Designing a minibinder against an Actinomycetota CoA-binding protein

A surface that mixes oily side chains with acidic and basic ones sets a binder two tasks at once: shielding the nonpolar groups from water, and leaving each charge either solvated or paired. The site on this CoA-binding protein from Actinomycetota is such a surface, built from both helices and loops.

The target sequence, which may be one domain of the protein: MLKERAAVIAVVGATDHLEKYGAIIYRDLKGRGHRVLAVNPNTETVDDDPAYPSLRDLPEKPDIVDFVVPADIGLGVAKTAVASGLNNIWLQPGAESRELISFLEQSGLDYDYDSCIMVQARHARASR

The starting design, a helical minibinder of 77 residues: RSLDNMTPEEVYRIFRSGSDSAEFVLRYLAERGLPVDPEELYELMAELHRLFREAGDDPEEFYDAARRFMERVAAAR

Predicted complex (target, then binder):
Amino acid sequence: MLKERAAVIAVVGATDHLEKYGAIIYRDLKGRGHRVLAVNPNTETVDDDPAYPSLRDLPEKPDIVDFVVPADIGLGVAKTAVASGLNNIWLQPGAESRELISFLEQSGLDYDYDSCIMVQARHARASR
Amino acid sequence: RSLDNMTPEEVYRIFRSGSDSAEFVLRYLAERGLPVDPEELYELMAELHRLFREAGDDPEEFYDAARRFMERVAAAR
């Protein structure tokens, strides 16, 4: 794997509630050296970083959009991702649903829910 | 907050949420002194949600499968 920089990852559902999956994932990706962008309409910061209410408010285009929200919330976010020209959707366990996956397929987006983003990011970074 | 203290319907409701299931898994492991890193948590969550989907609308089927899986995880550590 020939990556010279950390991936830019938008984490939809990032939070400061440390027992929540969105908090664990955000901090783990950040600790691995990735540039992480917090998407959460209910807070202004996550792990002392700015949080943005929507994918369209992000200060730069992410390489990956990681979903850590219930699937019914995720459908709306996926529609915003299409409208914003984003791609490479990763659905964490519990974020997937038939309706959301059907939407992603019909929209032609690249998506994955069978692989751990933290494992894939580690392999890419380390090039072991 | 172990699976031993919860009904199948309560456990099913947590996994139907998705977002609450990670907290449940972390508490289950913490009560048993079993630390987990984020990658291990992902692997546990992925399997539990696979079992949840396979059980469909049957809380007892999911509960039994999940309990056996988590007991095996705990025993291997």

Every structure here is computed, and every binding outcome is inferred from those models rather than measured. Each variant is made from the best design so far and compared with it, and substitutions always refer to the binder.

1. What does G18L do in the loop between the binder's first two helices? The starting design has no reliable placement on the target, so Gly18 has no assignable partners. The variant comes out behind in the prediction and is dropped. Its placement is also uncertain. Glycine allows backbone angles that leucine resists, which may matter in a short loop.

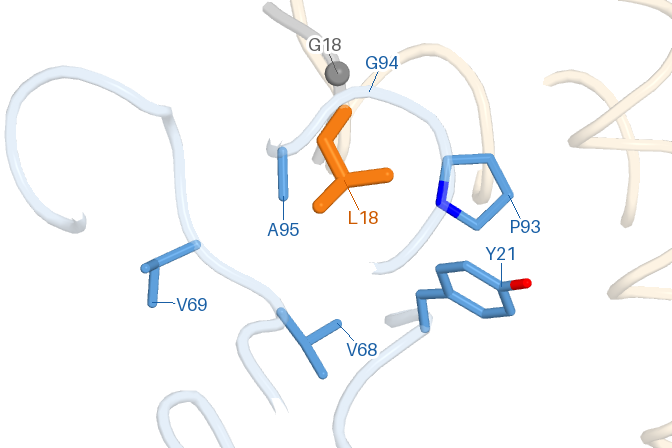
G18L with target Tyr21, Val68, Val69 and Pro93 to Ala95, showing the old side chain in gray, the new one in orange and target residues in blue. Dashes in these pictures mark polar contacts in a single prediction; the text follows the consensus of the predictions, so the two can differ.

2. How does the binder fare with E23D in helix 2 plus L41E and R53I in helix 3? None of the original residues has dependable contacts. The combination underperforms in silico and is set aside, still without a settled pose. Trading leucine for a charge could cost nonpolar packing, but the three effects cannot be separated.

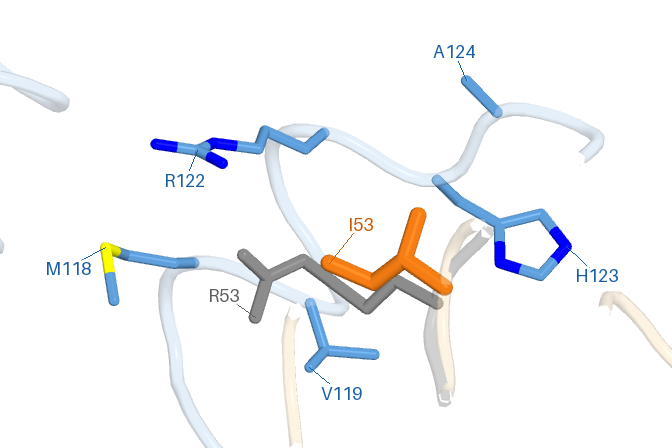
R53I, with the old binder laid onto the new pose, beside target Met118, Val119, Arg122, His123 and Ala124.

3. Does D64E, in helix 4, make a difference? The position of Asp64 relative to the target is unresolved. This variant scores about level with the starting design and is not kept. It retains the negative charge, adds one methylene and leaves the docking uncertain.

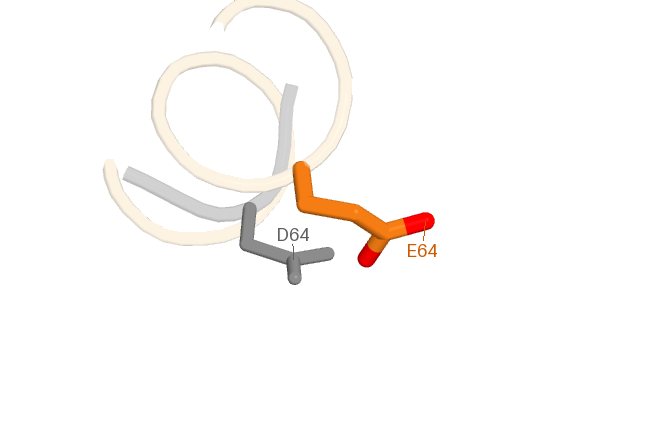
D64E, with no target residue near enough to draw.

4. What comes of combining S17N in helix 1 with Y42Q and H49I in helix 3? No partners can be trusted for Ser17, Tyr42 or His49. The variant scores below the starting design, which stays. Two rings are lost from one helix, but without a credible complex, contacts cannot explain the result.

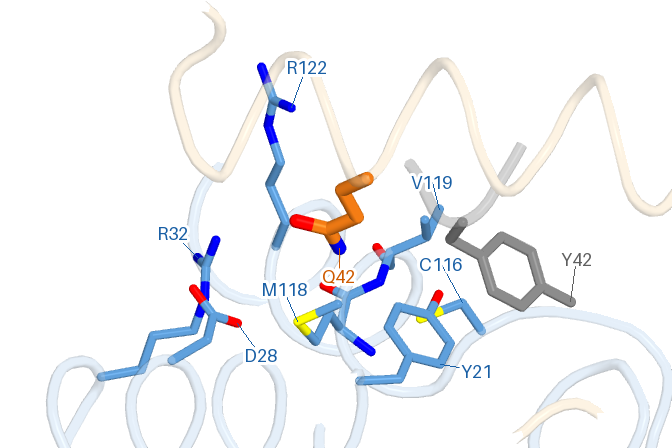
Y42Q with target residues including Tyr21, Asp28, Arg32, Cys116 and Met118.

5. What happens when A22E puts an acid in helix 2? Ala22 has no established target neighbor in the starting design. The variant is predicted to bind more weakly and is discarded. Its pose is unsettled too, so it is unclear whether the added length or the charge is responsible.

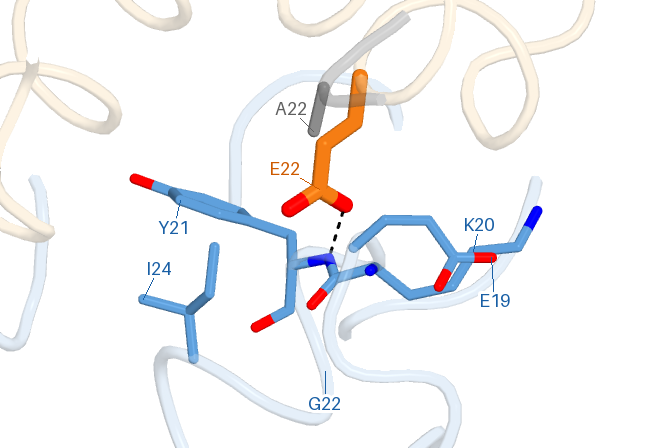
A22E with target Glu19, Lys20, Tyr21, Gly22 and Ile24.

6. How does the neutral A22Q behave alongside L41M and Y42L? The contacts of Ala22, Leu41 and Tyr42 are undefined. This set comes out behind in the prediction and is not carried forward. No reliable pose emerges. Glutamine shares glutamate's length, which hints at a size limit at position 22, although either helix 3 substitution could account for the loss.

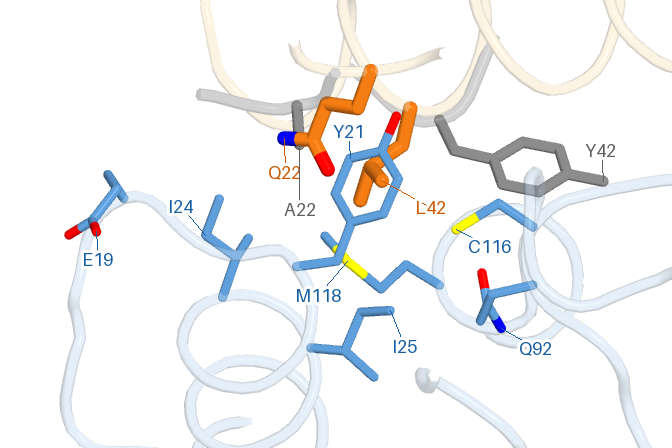
Y42L and A22Q with target residues including Glu19, Tyr21, Ile24, Gln92 and Met118.

7. What is the effect of removing a helix 3 charge with E39Q? Glu39 has no identifiable partner at this stage. The prediction is essentially unchanged, and glutamate stays. Since neither design docks convincingly, the tie says little about the worth of this charge in a formed interface.

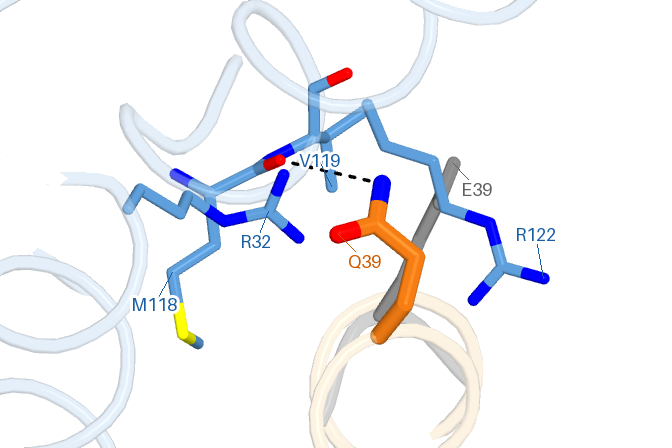
E39Q with target Arg32, Met118, Val119 and Arg122.

8. What if H49V swaps a polar ring in helix 3 for a small branched hydrocarbon? His49 cannot be placed against any particular target residue. The two designs perform about equally in silico, so histidine remains. The valine version also lacks a dependable binding mode.

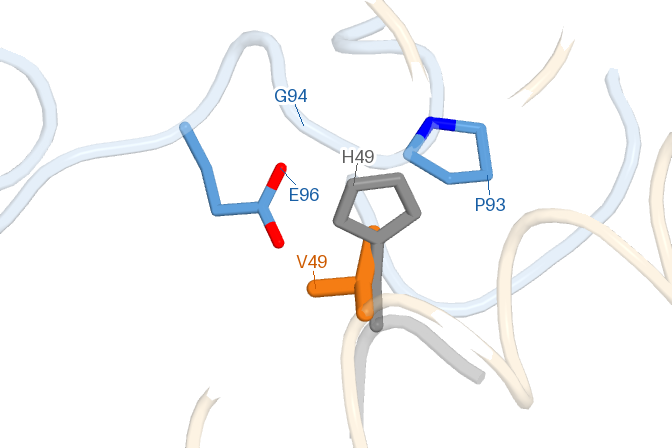
H49V with target Pro93, Gly94 and Glu96.

9. How does helix 3 respond to the added bulk of A46I? What Ala46 touches is unknown. The variant scores much like the starting design and is left aside. Extra nonpolar surface here does not settle the binder on the target.

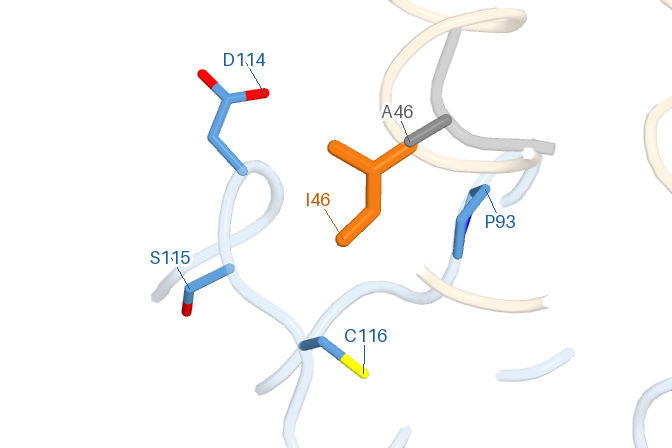
A46I with target Pro93, Asp114, Ser115 and Cys116.

10. What follows when R13G strips a side chain from helix 1? Arg13 has no contacts that can be relied on. The variant outperforms the starting design in silico and becomes the best design so far. The binder now takes a credible pose, yet Gly13 makes no lasting contact with the target. The benefit is presumably indirect, perhaps from losing an awkward charge or letting the helix adjust, but the contacts do not explain it.

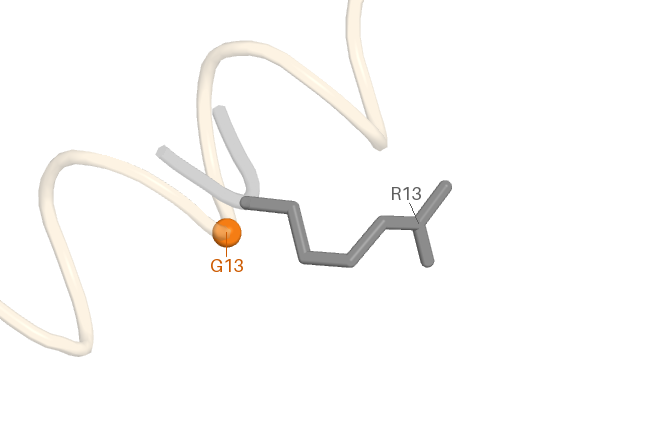
R13G, with no target residue close enough to be shown.

11. What does the modest enlargement A22T do? In the best design so far, Ala22 rests against the ring of target Tyr21. The modelled interface deteriorates, and alanine is retained. With threonine, the binder loses its defined placement. Threonine, glutamate and glutamine are all larger and more polar than alanine, so a snug nonpolar fit is a reasonable inference. Threonine's branching also suits a helix less well.

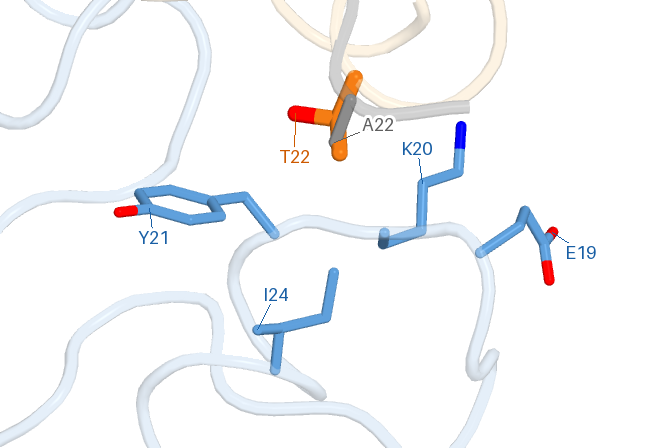
A22T with target Glu19, Lys20, Tyr21 and Ile24.

12. How does S19P affect the start of helix 2? Ser19 only grazes target Lys20 and Pro70. This variant is predicted to bind far more tightly, and S19P joins R13G in the best design so far. Pro19 nestles against Val68, Val69, Gly94 and Ala95, which belong to two target loops. Its nonpolar ring probably suits that patch better than a hydroxyl does. Proline is also well tolerated in a helix's first turn, where it can stiffen the backbone without breaking a helical hydrogen bond.

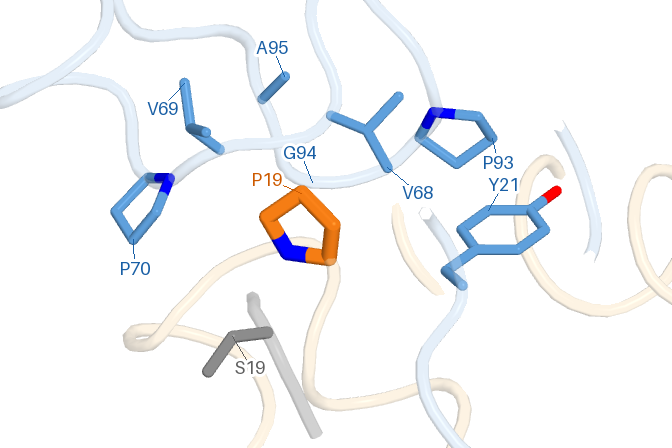
S19P with target Tyr21, Val68 to Pro70 and Pro93 to Ala95.

13. What results from S17Y, A22E and E23R together? Ser17 brushes target Pro70, and Ala22 lies against target Tyr21. Glu23 contacts target Glu19 and Lys20, sitting near the like charge of the first and forming a salt bridge with the second. The variant scores far below the best design so far and is rejected. No trustworthy pose survives. Glutamate at 22 is a likely contributor, having already lost on its own, but arginine could also repel target Lys20, and tyrosine adds considerable bulk at 17.

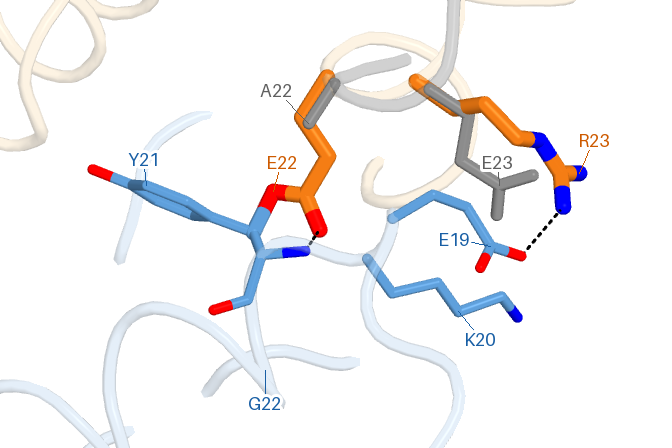
A22E and E23R with target Glu19, Lys20, Tyr21 and Gly22.

14. Where do E23G, Y42H and R67Q leave the design? Glu23 pairs with target Lys20 while lying beside target Glu19. Tyr42 presses against target Pro93, Ser115 and Cys116 and hydrogen bonds to the backbone of the latter two, while Arg67 in helix 4 has no persistent target partner. The prediction is roughly a draw, so the variant is not adopted. Gly23 keeps only a glancing contact with target Glu19, and Gln67 stays uninvolved. His42 hydrogen bonds to target Tyr21 and Gln92 and leans on Pro93 and Met118, and binder Pro19 gains contact with target Pro70. Gains and losses may be cancelling.

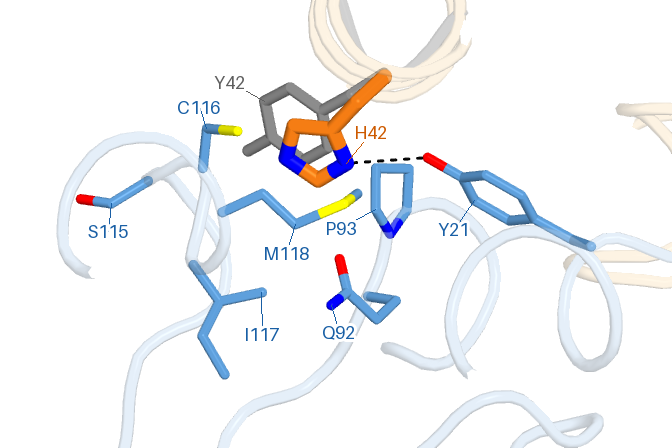
Y42H with target Tyr21, Gln92, Pro93 and Ser115 to Met118.

15. What if Y42H comes with S17Q and E61R instead? Tyr42 again starts against target Pro93, Ser115 and Cys116, Ser17 skims target Pro70, and Glu61 in helix 4 has no regular target contact. The modelled interface improves, and all three substitutions enter the best design so far. Gln17 still only skims Pro70, and Arg61 finds no stable partner. His42 gives up tyrosine's backbone hydrogen bonds and sits against target Pro93, Cys116 and Met118. The smaller ring may fit there more comfortably, but the shift in overall charge or glutamine's helical preference could also contribute, so no single substitution earns the credit.

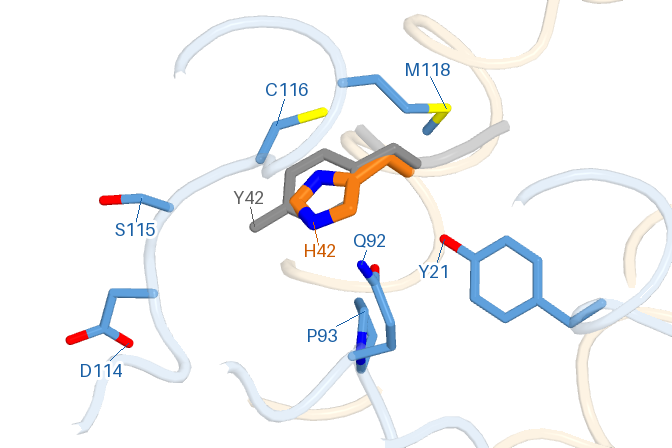
Y42H with target Tyr21, Gln92, Pro93, Asp114 to Cys116 and Met118.

16. What does R67Q do by itself? Arg67 has no sustained contact with the target. The variant underperforms in silico, so arginine stays. Gln67 likewise has no target partner, and binder His42 even gains a hydrogen bond to target Tyr21, so the contacts do not account for the decline. Arginine may support the binder's own fold or charge balance, and its loss might have offset a gain in variant 14.

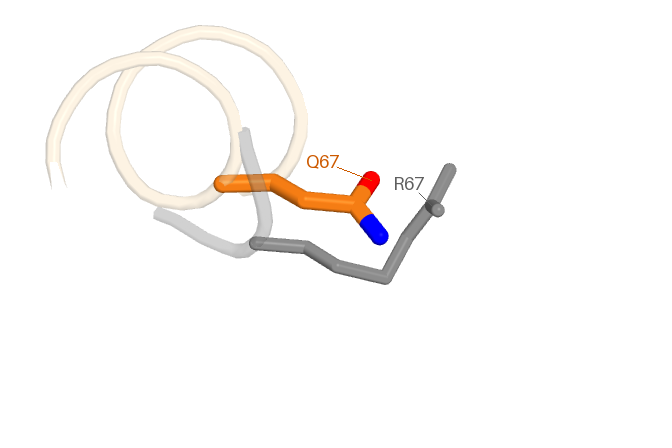
R67Q, with no target residue within drawing range.

The best design overall is variant 15, which carries R13G, S17Q, S19P, Y42H and E61R. It comes out far ahead of the starting design in the prediction, and its interface is modelled with confidence.

Its sequence: RSLDNMTPEEVYGIFRQGPDSAEFVLRYLAERGLPVDPEELHELMAELHRLFREAGDDPERFYDAARRFMERVAAAR

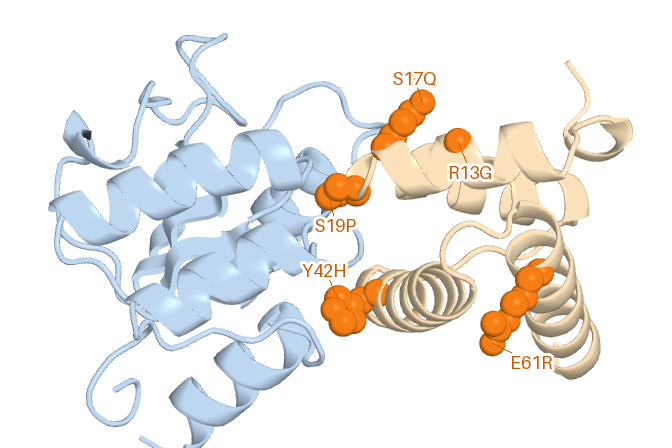
The whole final complex, with the target in pale blue, the binder in pale orange and side chains that differ from the start as orange spheres.

For this target, the predictions favor a nonpolar core of contacts presented by binder helices 2 and 3. The clearest preferences are proline at 19, against the target's Val68, Val69, Gly94 and Ala95, and alanine at 22, against its Tyr21. Binder Leu41 and Met45 also cover that tyrosine, while Pro38 meets target Ile24, Asp28 and Met118. Binder His42 and His49 set compact rings against target Pro93. These helix 3 choices rest mainly on modelled contacts, and valine at 49 makes little difference when tried before a pose is established.

Around that core, the model places complementary charges. Binder Asp20 pairs with target Lys20, binder Glu39 with target Arg32 and Arg122, and binder Arg53 with target Glu96 while also lying against Tyr113. Binder Glu23 remains beside the like charge of target Glu19, and no variant isolates its effect.

The predictions argue against larger or more polar residues at 22, leucine in place of Gly18, and glutamine in place of Arg67. They also favor glycine over arginine at 13, so positions outside the interface deserve attention too. Above all, they favor a close nonpolar fit at the start of helix 2, whereas an extra hydrogen bond does not by itself signal a better design.